# Mutating a minibinder against Bifidobacterium RusA

The surface this binder covers is mostly β-strand, with a loop and a helix at its borders. It mixes small nonpolar patches with polar and charged side chains. The target is the endodeoxyribonuclease RusA from Bifidobacterium, and the binder is a 65-residue miniprotein.

Target sequence: MSTTGSLVLACHIDGTPATKGSYKPVRNRRTGKTLLVGMNRHEHEWRNRVARAVRSQWFVQHPTRPMPRLDAPLAVRAVFLLPRPKSVSPTARPWPTVSPDVDKLARCLLDALTDSGLIKDDSRVIHLDARKHYADPPRGQVGADITIQTLDKEES

Starting binder: QRAYALILPLPSGRIYRLEAYRDGSVRVRDADYRPIASFTVPFGPDSSYRELRRRAVRAARELLR

Here is the predicted structure of the unmutated complex.
């Protein structure tokens, strides 16, 4: 089956990509009670970066149109560009076969697209193509490249 | 050396990643982060970031069609 799509957005986001995080327990010294707090301030910062980049890029690509809230079948492609630790050999480990997990990176990205207001809900994403790479030497730029398309034909 | 990255969709429907550097060098990758080409555009230390982007995009459109 042939699927026809229309490009909505093609965007690079700067910053170290984050995953959907978990909470950490913290003890309150006054009461002795354990509190659950968000461990992943990096996740919130990254989600804000994604949302701002998406809104900004919308106006770059469509300078006279307000950003829509897409309620259509969507295809999302994402390439996550991760920092290579200094201890990691490019020849011994050319691919980031370690944390963070690509599905958790994608989960966080889809939440951030919803935060941006560009998509009504991530359930509209029927095709997700996500991969992770080390940002390429010399001094590759960490971040994410995304494309978002609406699909004009029936799903599946 | 810091790169300026942007995603360039062409009328053909093909999508590229451009990485422009302050020395005027530009690297081109496809949508899967694969290297495709490289070239140089005129760029001096007095040139703005916007001018670097404009020259890189113009040259890439001519090269990649």
């Amino acid at each position: 089956m042939s699927t026809t799509g229309s490009l909505v957005l093609a965007c690079h986001i700067d910053g170290t990509p984050a995953t959907k995080g978990s909470y950490k327990p913290v003890r309150n010294r006054r009461t002795g009670k354990t509190l659950l707090v968000g461990m992943n301030r990096h996740e919130h910062e990254w989600r804000n970066r994604v949302a701002r980049a998406v809104r900004s890029q919308w106006f770059v690509q469509h300078p006279t149109r307000p950003m829509p809230r897409l309620d259509a079948p969507l295809a999302v492609r994402a390439v996550f560009l991760l920092p290579r630790p200094k201890s990691v050999s490019p020849t011994a480990r050319p691919w980031p076969t370690v944390s963070p997990d690509v599905d958790k990176l994608a989960r966080c990205l889809l939440d951030a697209l919803t935060d941006s207001g560009l998509i009504k809900d991530d359930s509209r994403v029927i095709h997700l193509d996500a991969r992770k790479h080390y940002a390429d030497p010399p001094r590759g730029q960490v971040g994410a490249d995304i494309t978002i398309q609406t699909l004009d034909k029936e799903e599946s | 050396q810091r790169a300026y990255a942007l995603i360039l969709p062409l009328p053909s429907g093909r999508i590229y990643r451009l990485e422009a550097y302050r020395d005027g060098s530009v690297r081109v990758r496809d949508a899967d982060y694969r290297p495709i080409a490289s070239f140089t555009v005129p760029f001096g230390p007095d040139s703005s970031y916007r001018e670097l982007r404009r020259r890189a995009v113009r040259a890439a459109r001519e090269l990649l069609r």

All structures and binding effects described here come from computation, not experiment.

At the start, the binder's first strand lays Ala5, Ile7 and Pro9 along the target's Leu7, Ala10, Cys11 and His12. From the second strand, Arg17 forms a salt bridge with the target's Asp145, while a binder loop brings Asp32 to the target's Arg77 and Tyr33 to its Leu81. Each trial mutates the parent, meaning the best design so far, and is compared with it. Mutated residues always belong to the binder.

## Trial 1: asparagine in place of Asp32, arginine in place of Tyr33

Problem: What happens when this loop loses an acid and gains a base?

Solution: Predicted binding is sharply reduced, and no reliable complex emerges. In the parent, Asp32 pairs with the target's Arg77 and Arg131, and Tyr33 lies against its Leu81, His133 and Asp136. Asparagine cannot form salt bridges, and arginine brings positive charge near the target's arginines, so either could be responsible.

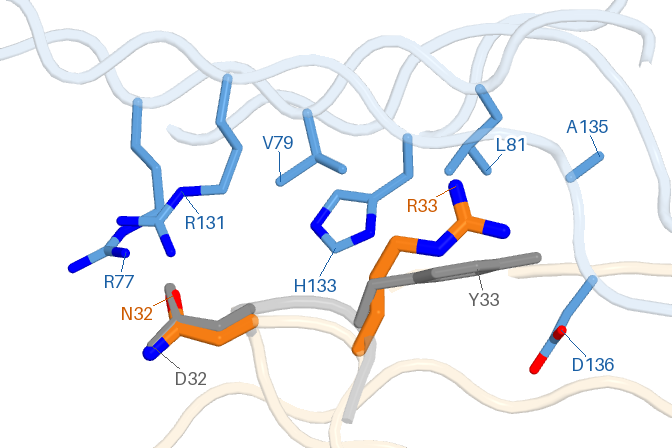
Arginine in place of Tyr33 and asparagine in place of Asp32, overlaid on the parent's pose, with old side chains gray, new ones orange and target residues, including Arg77, Leu81 and Arg131, blue. Throughout, dashed lines are the polar contacts of just the one model drawn; some don't hold up in repeat predictions, and the text doesn't count them.

## Trial 2: phenylalanine in place of Ala5, lysine in place of Ala31

Problem: How does the binder fare with larger residues at two alanine sites?

Solution: The pair is computed to be highly unfavorable, leaving the binder's placement uncertain. Ala5 sits against the target's His12, with a backbone hydrogen bond to its Gln141, and a phenyl ring may not fit there. Ala31 only grazes the target's Arg77 and Val79, but lysine could be repelled by that arginine.

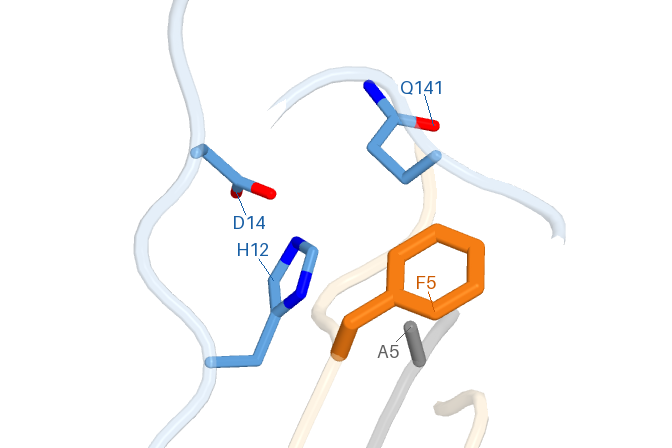
Phenylalanine in place of Ala5, with the target's His12, Asp14 and Gln141.

## Trial 3: valine in place of Ala5, leucine in place of Ile7

Problem: What follows from reshaping two nonpolar side chains on the first strand?

Solution: Computed binding goes up, and this design becomes the parent. Val5 packs against the target's His12 and Gln141, though the backbone bond to Gln141 is gone. Leu7 keeps isoleucine's contacts with the target's Ala10, Cys11, His12 and Asp145 and adds a backbone hydrogen bond to its Gln57.

The binder also shifts. Its Ile15 reaches the target's Leu7 and Ala10, and its Tyr33 trades the target's His133 for Val79. The binder's Arg17 and Asp32 let go of the target's His12 and Arg131, respectively. Better nonpolar packing plausibly outweighs the lost polar contacts.

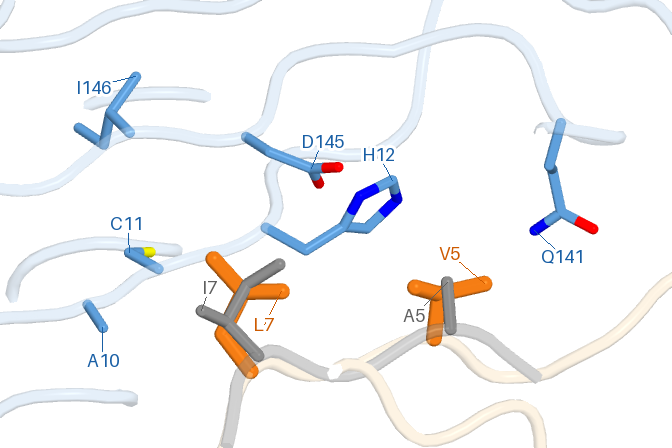
Leucine in place of Ile7 and valine in place of Ala5, with the target's Ala10, Cys11, His12 and Gln141.

## Trial 4: lysine in place of Ala3, serine in place of Pro9

Problem: What do polar residues do at either end of the first strand?

Solution: The variant is expected to be a weaker binder. Lys3 rests on the target's Gln141 without alanine's backbone hydrogen bond. Pro9 packs against the target's Leu7, Ala10 and Gln61, whereas serine merely brushes Leu7 and Gln61, and the binder's Tyr33 slips off the target's Val79. Losing proline's nonpolar ring is a plausible cause, though lysine may contribute.

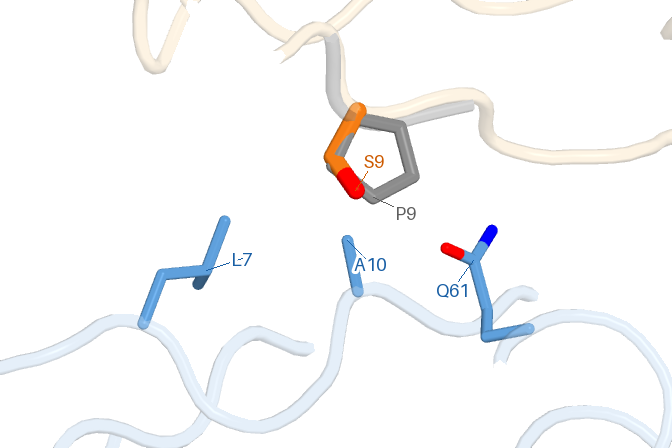
Serine in place of Pro9, with the target's Leu7, Ala10 and Gln61.

## Trial 5: asparagine in place of Arg2, serine in place of Val5

Problem: How do smaller, neutral polar residues near the N-terminus affect binding?

Solution: This design is predicted to bind more weakly. Arg2's salt bridge with the target's Asp14 disappears, and asparagine finds no lasting partner. Ser5 still touches the target's His12 but no longer its Gln141. A new contact between the binder's Tyr33 and the target's Asp145 apparently does not compensate.

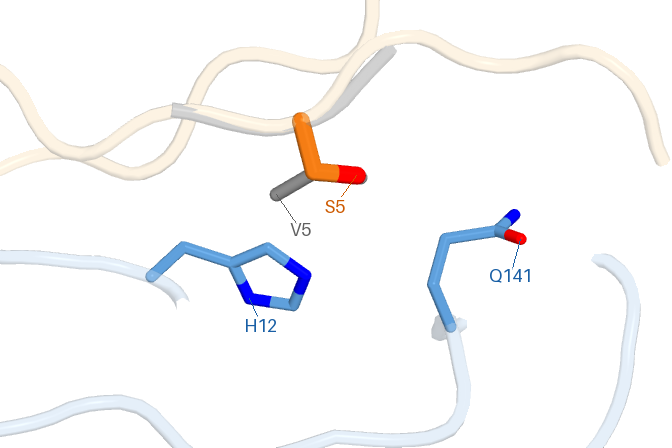
Serine in place of Val5, with the target's His12 and Gln141.

## Trial 6: phenylalanine in place of Leu7, alanine in place of Tyr33

Problem: What results from adding a ring at one site and removing one at another?

Solution: Computed binding goes down steeply, with no dependable pose. The binder's Leu7 occupies the patch around the target's Cys11, which may not suit a rigid ring. Tyr33 covers the target's Val79, Leu81 and Arg139 and hydrogen-bonds to its Asp145, work that alanine's methyl group is unlikely to replace.

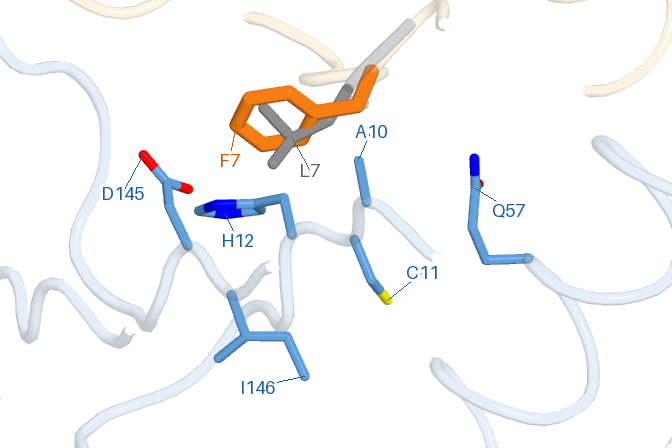
Phenylalanine in place of Leu7, with the target's Ala10, Cys11, His12 and Gln57.

## Trial 7: phenylalanine in place of Ala3, isoleucine in place of Leu7

Problem: How does the original isoleucine fare alongside an aromatic residue at position 3?

Solution: Predicted binding is reduced. Phe3 leans on the target's Gln141 without the backbone bond. Ile7 retains the target's Ala10, Cys11 and His12 but loses Asp145 and the bond to Gln57, while the binder's Val5 and Pro9 each lose a contact. Isoleucine branches closer to the backbone and may seat the strand less well, but this trial does not isolate it.

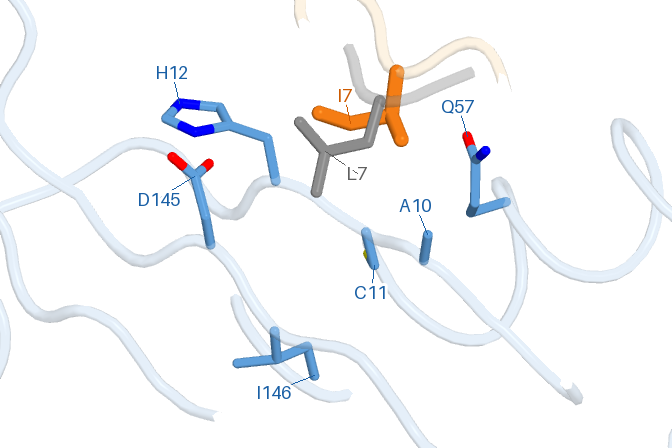
Isoleucine in place of Leu7, with the target's Ala10, Cys11, His12, Gln57 and Asp145.

## Trial 8: asparagine in place of Arg2, glutamine in place of Arg17

Problem: What is the effect of exchanging two arginines for neutral amides?

Solution: The variant is expected to be a far weaker binder, and its position on the target is unresolved. In the parent, Arg2 pairs with the target's Asp14, and Arg17 binds its Asp145 and the backbone of its Arg139. Asn2 accompanied a milder decline in trial 5, which suggests that losing Arg17 adds substantial harm.

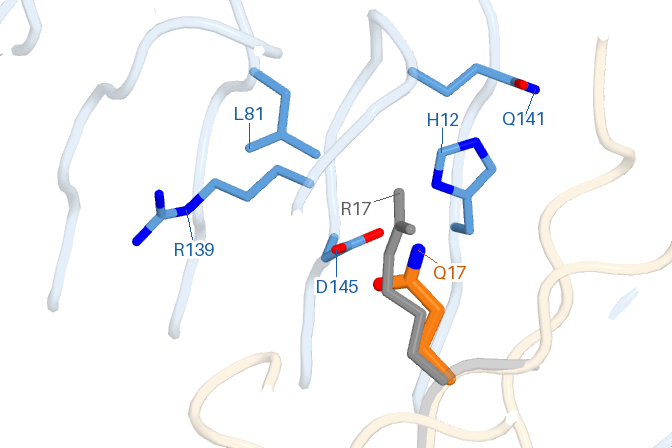
Glutamine in place of Arg17, overlaid on the parent's pose, with the target's His12, Arg139 and Asp145.

## Trial 9: methionine in place of Ala3, aspartate in place of Pro9

Problem: How does the first strand respond to a flexible nonpolar residue and an acid?

Solution: The combination is computed to be strongly unfavorable. Met3 replaces the backbone bond to the target's Gln141 with packing. Asp9 touches the target's Leu7 but neither Ala10 nor Gln61, and a charge probably suits this largely nonpolar spot poorly. The binder moves and regains some of its starting polar contacts, but its Ile15 leaves the target's Ala10 and its Tyr33 loses the bond to the target's Asp145.

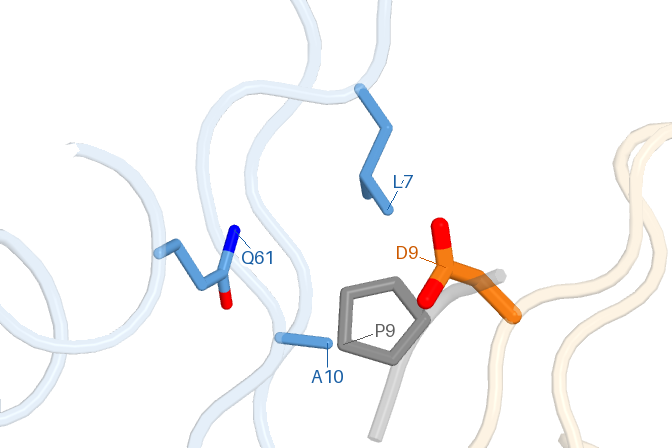
Aspartate in place of Pro9, with the target's Leu7, Ala10 and Gln61.

## Trial 10: aspartate in place of Arg2, phenylalanine in place of Leu7

Problem: What does a charge reversal do together with a ring at position 7?

Solution: The design is predicted to bind much more weakly. Asp2 cannot pair with the target's Asp14 and only skims its Gly140. Phe7 keeps leucine's packing partners but loses the bond to the target's Gln57. The pose shifts, with the binder's Pro9 and Ile15 leaving the target's Ala10 and its Val5 leaving the target's Gln141, as though the ring props the strand away.

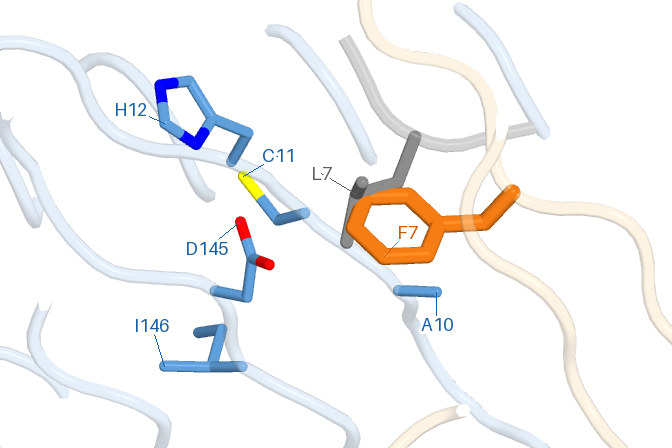
Phenylalanine in place of Leu7, with the target's Ala10, Cys11, His12 and Asp145.

## Trial 11: leucine in place of Arg17 and of Arg61

Problem: What happens when a strand arginine and a helix arginine become nonpolar?

Solution: Predicted binding is greatly reduced, and no convincing pose is found. Arg61 hardly reaches the target's Val60, so Arg17 is the likelier cause. Leucine, like glutamine earlier, offers the target's Asp145 no positive partner.

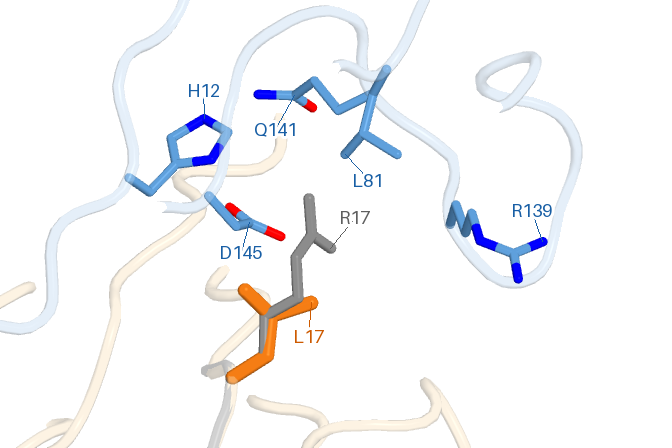
Leucine in place of Arg17, overlaid on the parent's pose, with the target's Leu81, Arg139 and Asp145.

## Trial 12: alanine in place of Arg29, phenylalanine in place of Tyr33

Problem: What is the effect of removing a long basic side chain and a hydroxyl?

Solution: Predicted binding is essentially unchanged, and the parent stays. Ala29, on the third strand, gives up arginine's packing and hydrogen bond with the target's Pro138. Phe33 loses the bond to the target's Asp145 but still covers its Val79, Leu81 and Arg139. The ring therefore seems to matter more than either hydrogen bond.

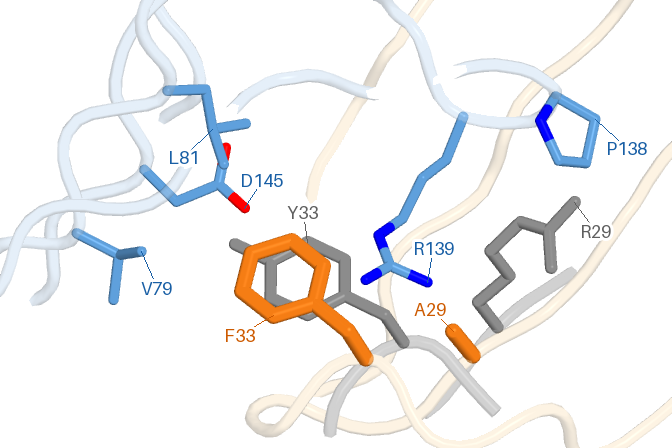
Phenylalanine in place of Tyr33 and alanine in place of Arg29, with the target's Val79, Leu81, Pro138 and Asp145.

## Trial 13: leucine in place of Ala3, glutamine in place of Leu7

Problem: How does binding respond when position 3 grows and position 7 turns polar?

Solution: Computed binding goes down markedly, and the complex cannot be modelled with confidence. Ala3 bonds to the target's Gln141 through its backbone, a link other large residues here have lost. Glutamine would put an amide against the target's Ala10 and Cys11, probably surrendering water without finding good replacement partners.

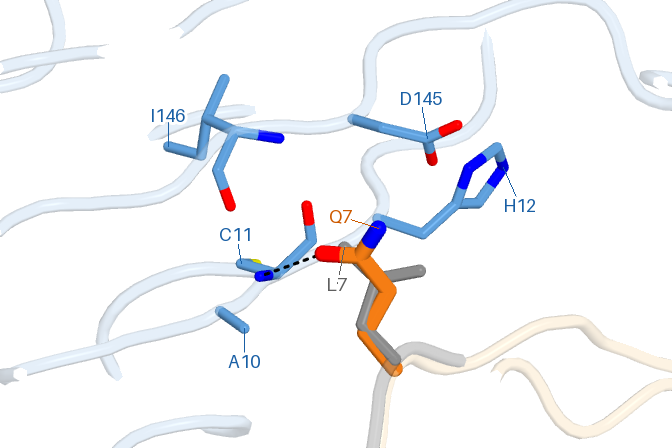
Glutamine in place of Leu7, with the target's Ala10, Cys11 and His12.

## Trial 14: phenylalanine in place of Leu7, histidine in place of Tyr33

Problem: What comes of pairing a phenyl ring at position 7 with a smaller ring at 33?

Solution: This variant is expected to be a much weaker binder. His33 keeps the target's Val79 and Leu81 and gains its His133, but loses its Arg139 and Asp145. Phe7 again lacks the bond to the target's Gln57, and the binder's Val5, Pro9 and Ile15 lose the same contacts as in trial 10. In both trials the binder's Asp32 also nears the like-charged Asp129 of the target. The recurrence points to phenylalanine, without clearing histidine.

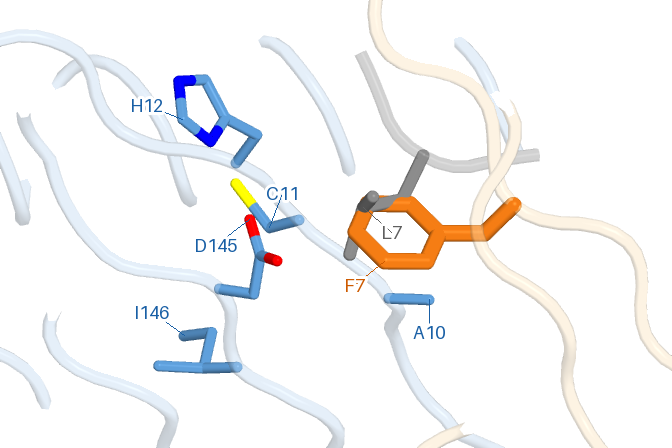
Phenylalanine in place of Leu7, with the target's Ala10, Cys11, His12 and Ile146.

## Trial 15: tyrosine in place of Arg29, glutamate in place of Tyr33

Problem: What follows when position 29 becomes aromatic and position 33 acidic?

Solution: These mutations are computed to be very unfavorable, with no trustworthy pose. Arg29's contact with the target's Pro138 looked dispensable in trial 12, so glutamate is the stronger suspect. It would replace the ring over the target's Val79 and Leu81 with a negative charge close to its Asp145.

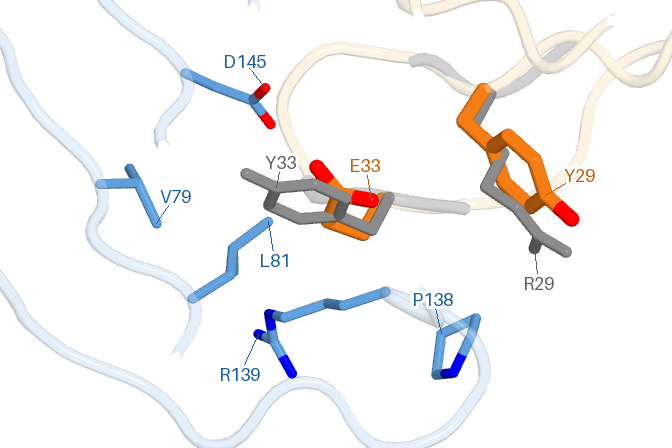
Glutamate in place of Tyr33 and tyrosine in place of Arg29, overlaid on the parent's pose, with the target's Val79, Leu81, Pro138 and Asp145.

## Trial 16: proline in place of Ala3, leucine in place of Ala31

Problem: How do two nonpolar substitutions in the binder's loops affect binding?

Solution: The design is predicted to bind more tightly and becomes the new parent. Pro3 loses the backbone bond to the target's Gln141 and only brushes it, while Leu31 lightly touches the target's Arg77 and Thr147, where alanine had no stable contact. The binder's Arg2 gains packing on the target's Gln141, and its Pro9 leaves the target's Ala10. These contacts do not clearly explain the gain. Proline may stiffen the N-terminus, or leucine may add a little nonpolar coverage.

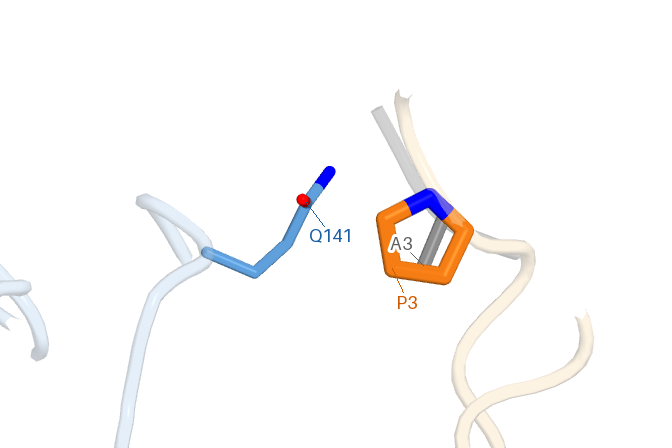
Proline in place of Ala3, with the target's Gln141.

## Trial 17: phenylalanine in place of Arg29, aspartate in place of Gly44

Problem: What do a ring on the third strand and an acid in a loop contribute?

Solution: Predicted binding stays about the same, so the parent is kept. Phe29 lies on the target's Pro138 as arginine does, and neither residue at position 44 makes lasting target contact. The binder's Arg2 loses its packing on the target's Gln141. Its Arg17 loses packing on the target's Asp145 and the bond to its Arg139, but retains the salt bridge, which may be what counts most.

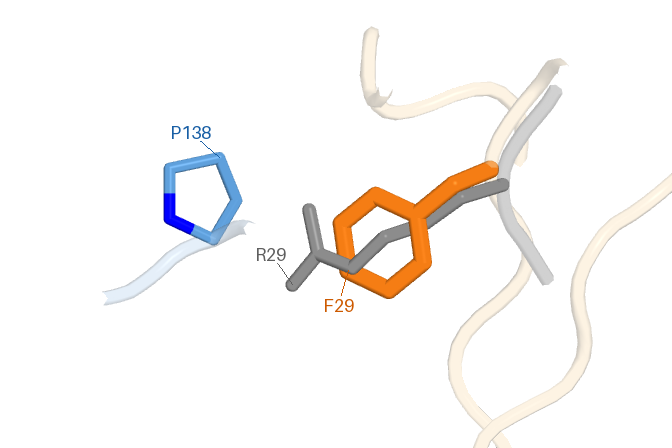
Phenylalanine in place of Arg29, with the target's Pro138.

## Trial 18: aspartate in place of Val5, methionine in place of Arg29

Problem: How does an acid on the first strand fare alongside methionine on the third?

Solution: Predicted binding is severely reduced, and the binder has no well-defined placement. Position 29, beside the target's Pro138, has accepted both alanine and phenylalanine, so suspicion falls on aspartate. It removes valine's nonpolar surface from the target's His12 and Gln141 and may be repelled by its Asp14.

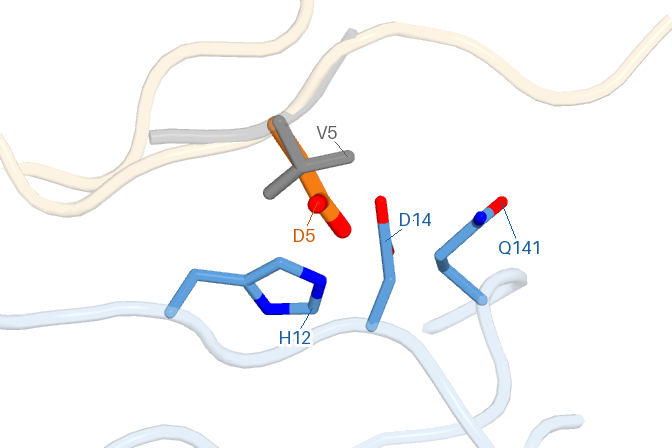
Aspartate in place of Val5, overlaid on the parent's pose, with the target's His12, Asp14 and Gln141.

## Trial 19: phenylalanine in place of Leu7, alanine in place of Tyr33

Problem: What does the pair from trial 6 do in a parent carrying Pro3 and Leu31?

Solution: The variant is again predicted to bind far more weakly, without a credible pose. The likely reasons carry over: phenylalanine disturbs the fit around the target's Cys11, and alanine uncovers its Val79 and Leu81.

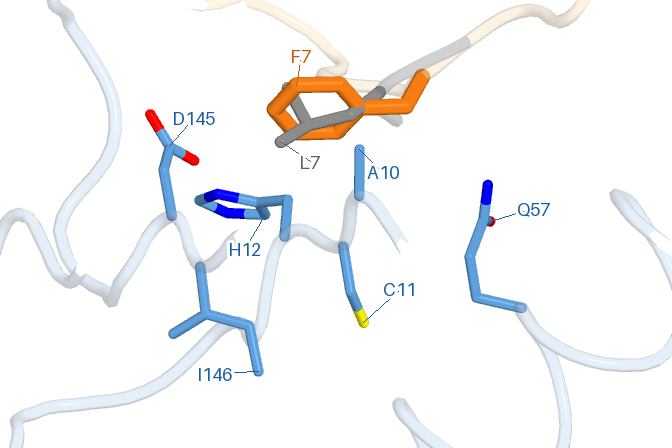
Phenylalanine in place of Leu7, with the target's Ala10, Cys11, His12, Gln57 and Asp145.

## The resulting design

The best design comes from trial 16, with proline in place of Ala3, valine in place of Ala5, leucine in place of Ile7 and leucine in place of Ala31. It is expected to be a much stronger binder than the starting design, and its interface is modelled with confidence.

Final binder: QRPYVLLLPLPSGRIYRLEAYRDGSVRVRDLDYRPIASFTVPFGPDSSYRELRRRAVRAARELLR

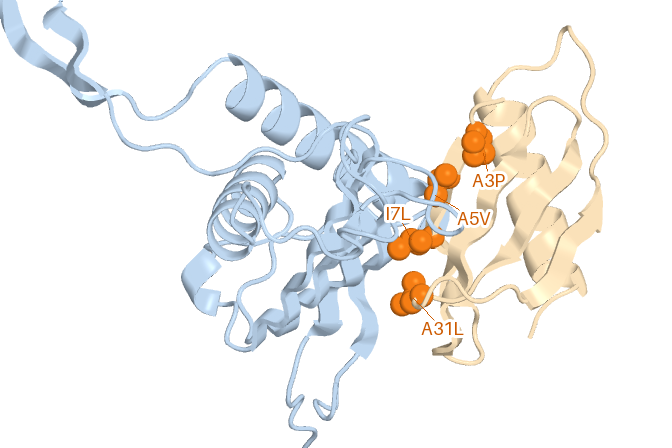
The whole final complex, with the target pale blue, the binder pale orange and side chains that differ from the start as orange spheres.

## What this target wants from a binder

Because the mutations came in pairs, single-position preferences are inferences. Along the binder's first strand, the predictions favor modest nonpolar side chains: valine at 5 against the target's His12 and Gln141, leucine at 7 over its Ala10 and Cys11, and proline at 9 against its Leu7 and Gln61. The binder's Ile15 extends this patch.

They also favor arginine at 17 for the target's Asp145, and tyrosine or phenylalanine at 33 over its Val79 and Leu81. Aspartate at 32, facing the target's Arg77, and arginine at 2 seem worth keeping on thinner evidence. Proline at 3 and leucine at 31 are favored as a pair, while position 29 appears permissive.

The predictions argue against phenylalanine or polar residues at 5 and 7, serine or aspartate at 9, an uncharged residue at 17, and alanine, histidine or a charge at 33.